A nanobody against an excisionase-family protein from Rhodothermus marinus

The target was an excisionase-family DNA binding domain protein from Rhodothermus marinus, possibly one domain of it. The binder was a nanobody (VHH), numbered sequentially along its chain.

Target sequence: MLKAEKEQRLDPLLLTPREVCALLRIGRTTLWELRRRGLLRAVYVGRSPRFRREDVEQLVERLAVKSPIE

Starting binder: EVQLVESGGGLVQTGDSLRLSCAASGSSDAFLFMAWFRQAPGKQRELVARVFNESGNGYADFAKVRFTISRDTAKQTVYLQMSSLRPEDTAVYYCAVVVNLRFYWGQGTQVTVSS

The two are predicted to dock like this:
């Protein structure tokens, strides 16, 4: 069982895939498509993908600016 | 279906404060994030402030000092407290939520700040 290391990470600056899905209320398939389309880029901690919180927030802002108000 | 209703806009004087409200309905789940945008005549819509979960507040540069976003999760309502209003803040203010990357918008509430 891995012991928890005190992480000096920028408090929730990096999100796991699960956290991104929860934040945006999307499924893993939708997250995969965002990555494939280049709309959201992962950074890696070893082999584990992580997402900068700023990048996730910026994605939402870009989509909102381009979304029509009907 | 998700519906958002903005309120609290109006005509005020330079230096005044206003509190905008956005009440969400039509969803059984709490919204994980909400945002305020504004659009002045002849200009593109711009972000004012956003809330991602309890720790996710963010502001445009023009809003950082004078505006505060907050959320009442129990009422599914988001607020924008605007202080020290200036004529350039005159715009229609819209709230928005995102669910499954689909945006839902309110009707907008007019804020007019006179000199």
């Amino acid at each position: 069982m891995l012991k928890a290391e005190k992480e000096q990470r920028l408090d929730p600056l990096l999100l796991t895939p699960r956290e991104v899905c929860a934040l945006l209320r999307i499924g893993r398939t939708t997250l995969w498509e965002l990555r494939r389309r280049g709309l959201l880029r992962a950074v890696y901690v070893g082999r584990s993908p992580r997402f900068r919180r700023e990048d996730v927030e910026q994605l939402v802002e870009r989509l909102a600016v381009k979304s029509p108000i009907e | 279906e998700v519906q958002l209703v903005e309120s609290g806009g109006g005509l005020v004087q330079t230096g005044d404060s206003l509190r905008l409200s956005c009440a969400a309905s039509g969803s059984s789940d709490a919204f994980l994030f909400m945002a305020w945008f504004r659009q002045a005549p002849g200009k593109q819509r711009e972000l004012v402030a956003r809330v991602f979960n309890e720790s996710g507040n963010g502001y445009a540069d023009f809003a950082k000092v004078r505006f505060t976003i907050s959320r009442d999760t129990a009422k599914q309502t988001v607020y924008l407290q605007m202080s020290s209003l200036r004529p350039e803040d005159t715009a229609v203010y819209y709230c928005a939520v995102v669910v499954n990357l689909r945006f839902y918008w309110g009707q907008g509430t007019q804020v007019t700040v006179s000199s």

The site was largely helical. It combined the target's nonpolar L23, L24, I26, L34, V60, L63 and A64 with its charged R25, E57 and E61 and the tail around S67 and I69. All structures and effects on binding were computed, and none was tested experimentally. Each round changed the binder in the best design so far, called the template.

Round 1. Computationally, the binder carrying L32->F in CDR1 bound more favorably than the starting design. The leucine had rested against target L23 and R25, whereas the phenylalanine met L23, L24 and V60. The larger ring probably filled this nonpolar patch better, although the salt bridge from binder R50 to target E57 was lost. The variant became the template.

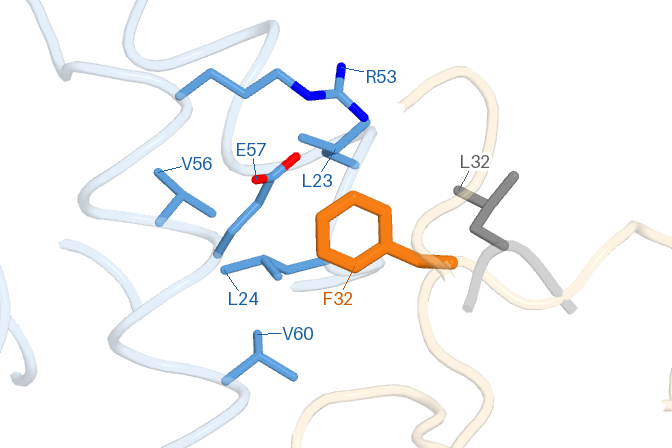
L32->F near target L23, L24 and V60, with the old binder overlaid on the new pose, the old side chain gray, the new one orange and target residues blue. In every panel, a dashed line is a polar contact in that particular model; the discussion ignores those that don't recur across predictions.

Round 2. Modeling indicated that F103->I in CDR3 strengthened the interface. The ring had touched target V60, L63, A64 and S67, while the isoleucine kept only A64. Elsewhere, binder F32 gained contact with target V56 and E57, and the backbone of binder D29 hydrogen-bonded to target R25. A smaller residue may have let CDR1 settle more closely. The change was carried forward.

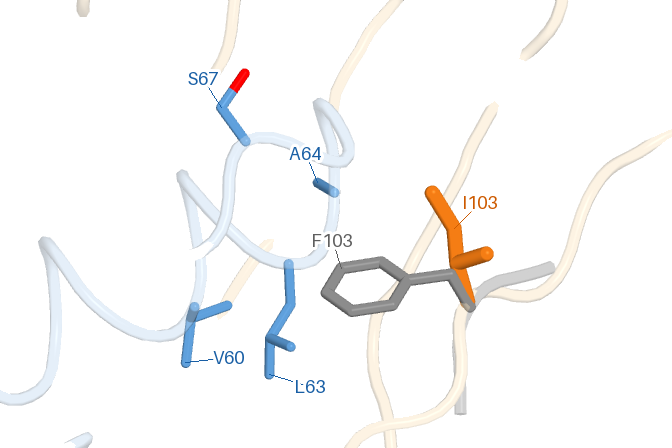
F103->I beside target V60, L63, A64 and S67.

Round 3. With F33->L in CDR1, F52->V and N53->S in CDR2, and N100->D in CDR3, the complex was predicted to be far looser than the template's, and no reliable pose emerged. Binder F33 had covered target V60, E61 and A64, and binder F52 had covered E57 and V60. Binder N53 and N100 had made backbone hydrogen bonds to target R53 and L24, respectively. Removing both rings from V60 was a plausible cause, but the effects could not be separated. The template stood.

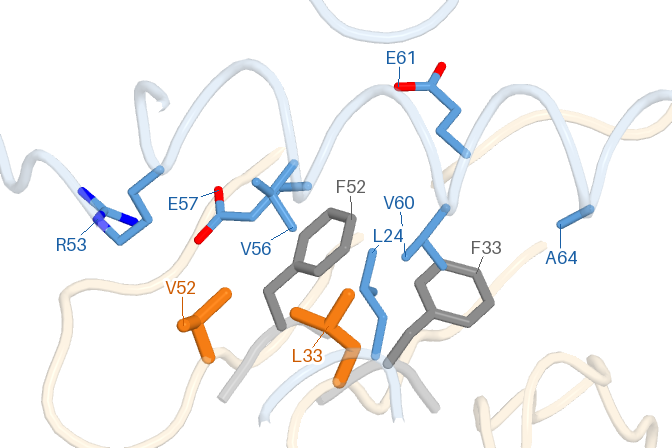
F33->L and F52->V near target E57, V60, E61 and A64.

Round 4. F52->I alone produced much weaker predicted binding, and the binder could not be placed with confidence. Isoleucine is nonpolar too, but its branched shape presumably could not replace a flat ring lying across target E57 and V60. F52 was kept.

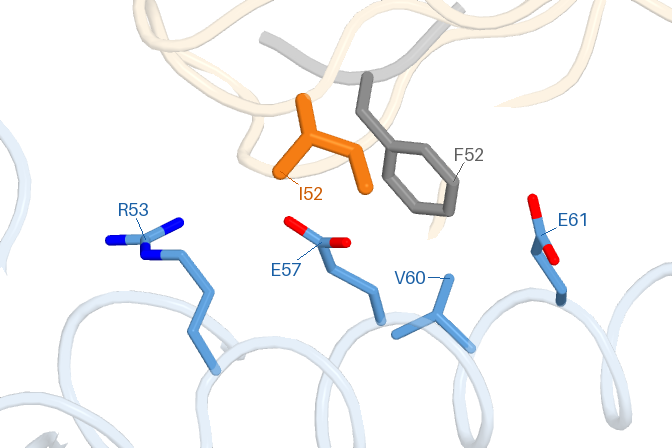
F52->I near target R53, E57, V60 and E61.

Round 5. For D29->E, F52->P and L101->N together, predicted binding fell sharply and the pose became uncertain. Binder D29 had bonded to target R25 through its backbone, which glutamate could also do. Proline, however, removed the ring from target E57 and V60, and asparagine put a polar group where CDR3's L101 had nestled among target I26, L34 and L63. Either could have been costly, and the set was dropped.

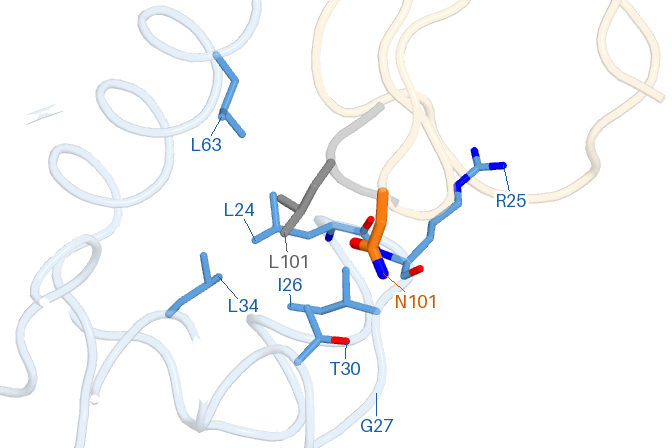
L101->N overlaid on the template's pose, near target I26, L34 and L63.

Round 6. The binder carrying F31->Y and F33->Y in CDR1, with N100->V, compared very unfavorably with the template in the calculations and had no dependable pose. Binder F31 had only grazed target R25, while F33 had lain over V60, E61 and A64. Binder N100 had paired its backbone with that of target L24, an arrangement that branched valine might have strained. No single change could be blamed, and none was kept.

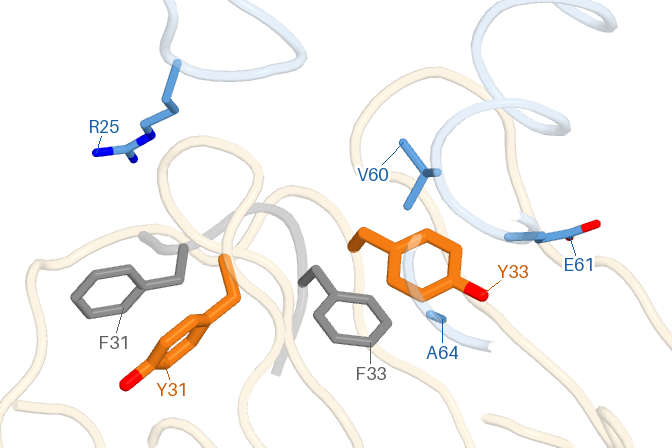
F33->Y and F31->Y near target R25, V60, E61 and A64.

Round 7. According to the model, S28->T, D29->G and F32->L, all in CDR1, greatly weakened the interface, leaving no trustworthy pose. Binder S28 had made no consistent contact, and D29 had held target R25 through its backbone. Binder F32 had spanned target L23, L24, V56, E57 and V60. Its loss was a likely contributor, given round 1, and glycine may also have loosened the loop. The template was retained.

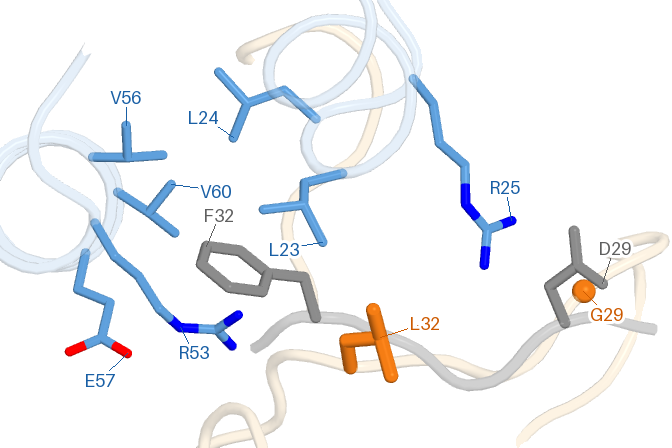
F32->L and D29->G overlaid on the template's pose, near target L23, L24, R25 and V60.

Round 8. The complex bearing A30->L in CDR1 was predicted to be about as tight as the template's. Both residues hydrogen-bonded to target R25 through the backbone, and the longer side chain found nothing further to touch. A30 stayed.

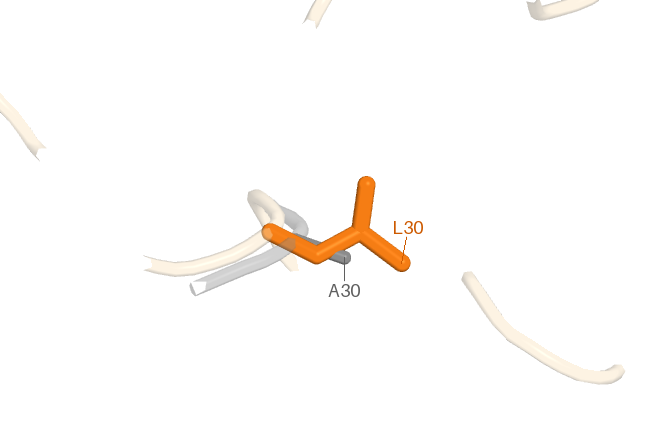
A30->L, with no target residue close enough to be drawn.

Round 9. F33->L, combined with R50->A and S55->N in CDR2, gave far weaker predicted binding and an unresolved pose. The changes removed the ring over target V60, E61 and A64, eliminated the arginine that formed a salt bridge with target E61, and replaced the serine that hydrogen-bonded to target E57. Both nonpolar and polar support along this helix were probably disturbed. The set was discarded.

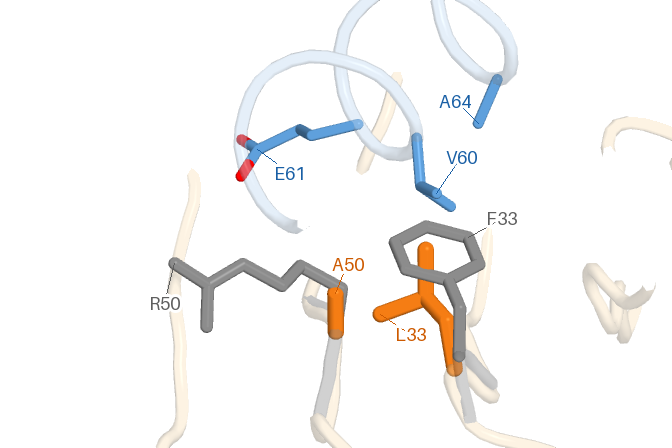
F33->L and R50->A overlaid on the template's pose, near target V60, E61 and A64.

Round 10. With F52->E, S55->K and N100->E, predicted binding dropped steeply, and no convincing pose was found. Binder F52 had lain on target E57 and V60, S55 had bonded to E57, and N100 to the backbone of L24. Glutamate at 52 both removed the ring and brought negative charge toward target E57 and E61, a likely penalty, though not an isolated one. The template was unchanged.

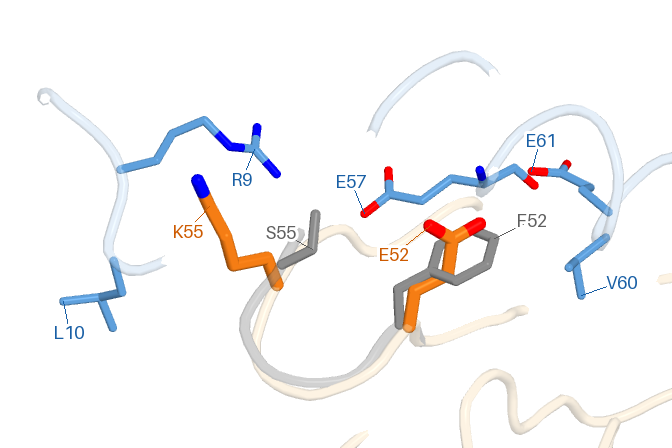
F52->E and S55->K overlaid on the template's pose, near target E57, V60 and E61.

Round 11. Computationally, the binder carrying F52->Y bound less favorably than the template. Tyrosine stayed against target E57 and added hydrogen bonds to its backbone and to target E61, but lost contact with V60. Satisfying the hydroxyl may have drawn the ring off the valine, at a cost the new bonds did not repay. F52 remained.

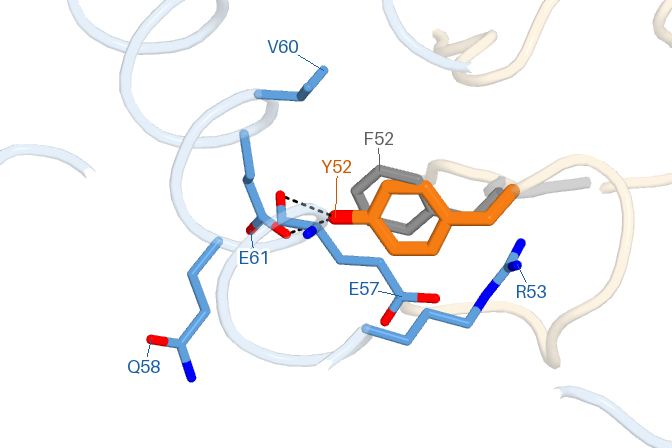
F52->Y near target E57, Q58, V60 and E61.

Round 12. Modeling suggested that S27->D in CDR1 left the interface about as strong as before. A hydrogen bond to target R25 became a salt bridge. The charge pair may have gained little over the existing bond once the cost of shedding water was paid. The change was not adopted.

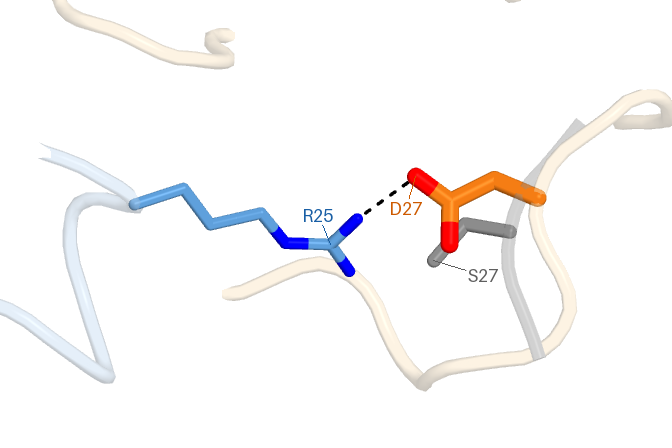
S27->D beside target R25.

Round 13. The complex with F33->G was predicted to be much looser than the template's, and its pose could not be established. Glycine left no side chain to cover target V60, E61 and A64 and may have made CDR1 more flexible. This single change suggested that position 33 needed bulk, and it was rejected.

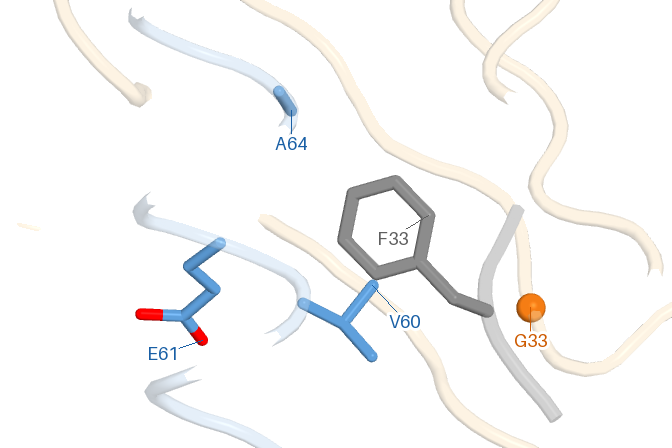
F33->G near target V60, E61 and A64.

Round 14. D29->E in CDR1, with V99->D and N100->G in CDR3, produced tighter predicted binding. Binder position 29 exchanged its backbone hydrogen bond to target R25 for a salt bridge. D99 kept the valine's contact with that arginine and added a salt bridge of its own. G100 preserved the backbone bond to target L24, and binder L101 regained contact with L24. Charge complementarity and a more pliable loop could both have helped. All three changes entered the template.

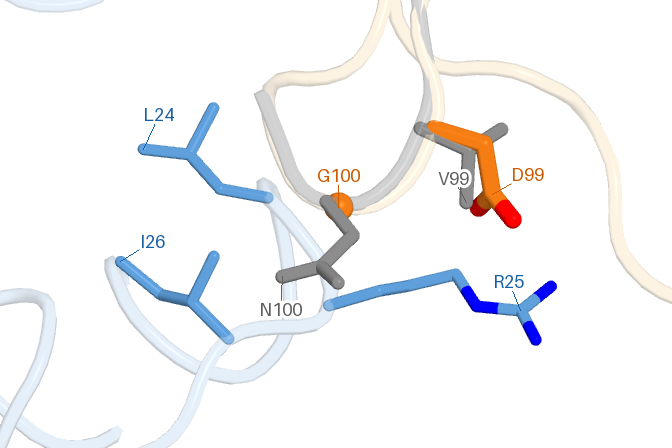
N100->G and V99->D near target L24, R25 and I26.

Round 15. For F33->Y, with E54->G and N57->P in CDR2 and V98->L in CDR3, predicted binding rose. Y33 kept target V60 and A64 but lost E61, against which binder R50 and F52 now rested. Binder position 98 still touched target V60, 54 still only skimmed the target, and 57 made no lasting contact. Binder I103 reached target L63. The contacts did not single out a cause, but tyrosine at 33, also present in round 6, was tolerable in this setting. The variant became the template.

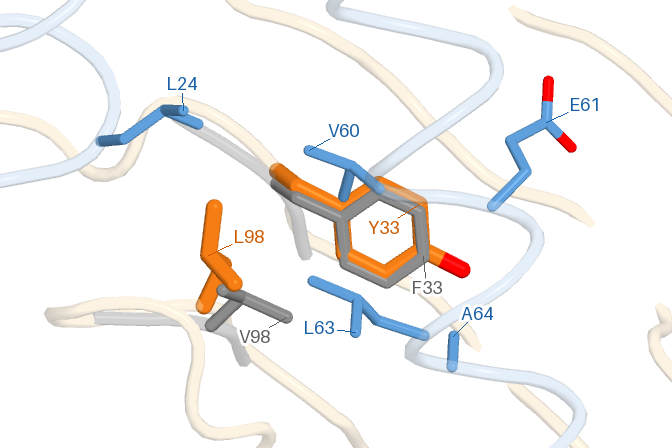
F33->Y and V98->L near target V60, E61, L63 and A64.

Round 16. In the calculations, the binder carrying A30->P bound comparably to the template. The backbone hydrogen bond to target R25 survived, as it had with leucine, suggesting that the side chain mattered little here. Alanine was retained.

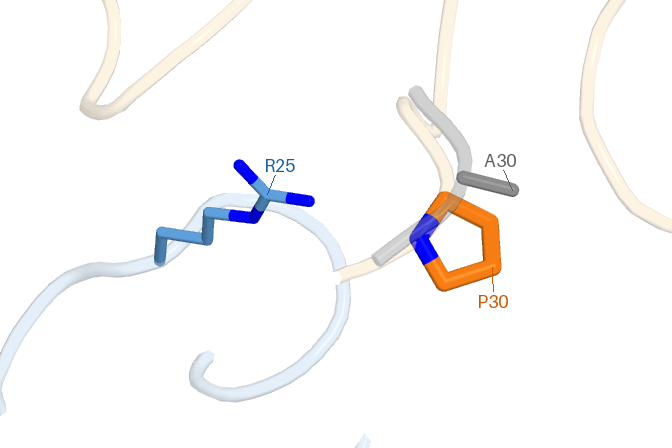
A30->P beside target R25.

Round 17. The model indicated that I103->Y severely weakened the interface. Isoleucine had by now settled against target L63, A64 and S67. Tyrosine kept L63 and A64 and hydrogen-bonded to the backbone of V60, but binder Y33 lost target A64, and framework residues R45 and W105 lost hydrogen bonds to target V65 and S67, respectively. Consistent with round 2, a ring here seemed to crowd neighboring interactions. I103 stayed.

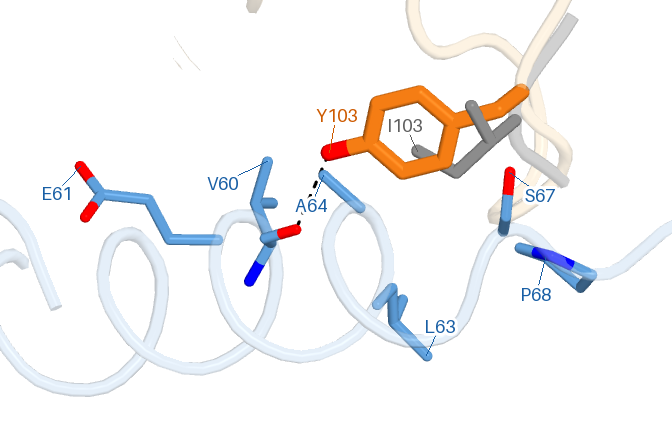
I103->Y near target V60, L63, A64 and S67.

Round 18. The complex bearing E29->D was predicted to differ little from the template's. Both residues bonded to target R25 through the backbone, the glutamate's salt bridge being no longer evident in this template. The length of this side chain therefore seemed unimportant. E29 was kept.

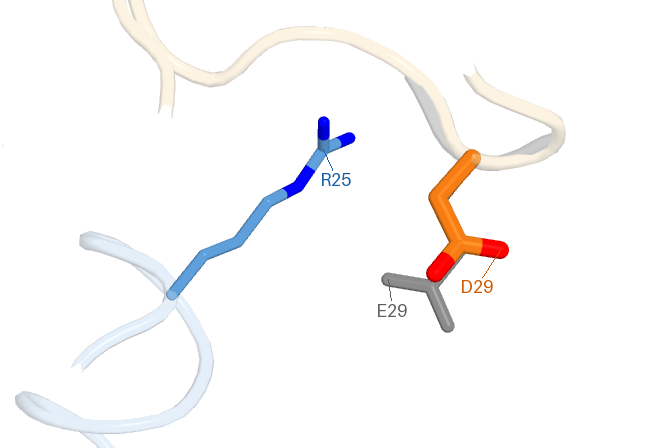
E29->D beside target R25.

The best design was that of round 15, carrying D29->E, L32->F, F33->Y, E54->G, N57->P, V98->L, V99->D, N100->G and F103->I. It was predicted to bind far better than the starting design, with a confidently modeled interface.

Final binder: EVQLVESGGGLVQTGDSLRLSCAASGSSEAFFYMAWFRQAPGKQRELVARVFNGSGPGYADFAKVRFTISRDTAKQTVYLQMSSLRPEDTAVYYCAVLDGLRIYWGQGTQVTVSS

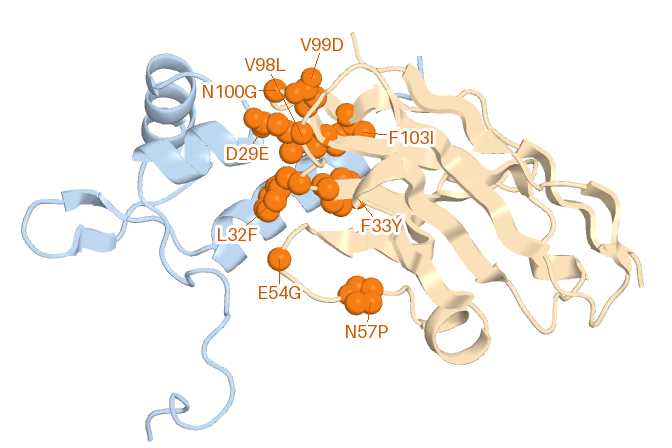
The whole final complex, with the target pale blue, the binder pale orange and side chains that differ from the start shown as orange spheres.

Overall, the predictions favored aromatic cover around target V60: phenylalanine at binder 32 and 52, and phenylalanine or tyrosine at 33. They preferred compact isoleucine to a ring at binder 103, beside target L63 and A64. The best model also kept L101 in the target's nonpolar patch, R50 and S55 facing target E61 and E57, and framework R45 and W105 on the target's tail, although none of these was varied alone. Near target R25 and L24, the predictions favored acidic D99 and G100 as part of a combined change, and were indifferent to the single changes tried at binder 27, 29 and 30. They argued against replacing F52, stripping the side chain from 33, or adding hydrogen-bonding tyrosines at 52 or 103 at the expense of existing contacts.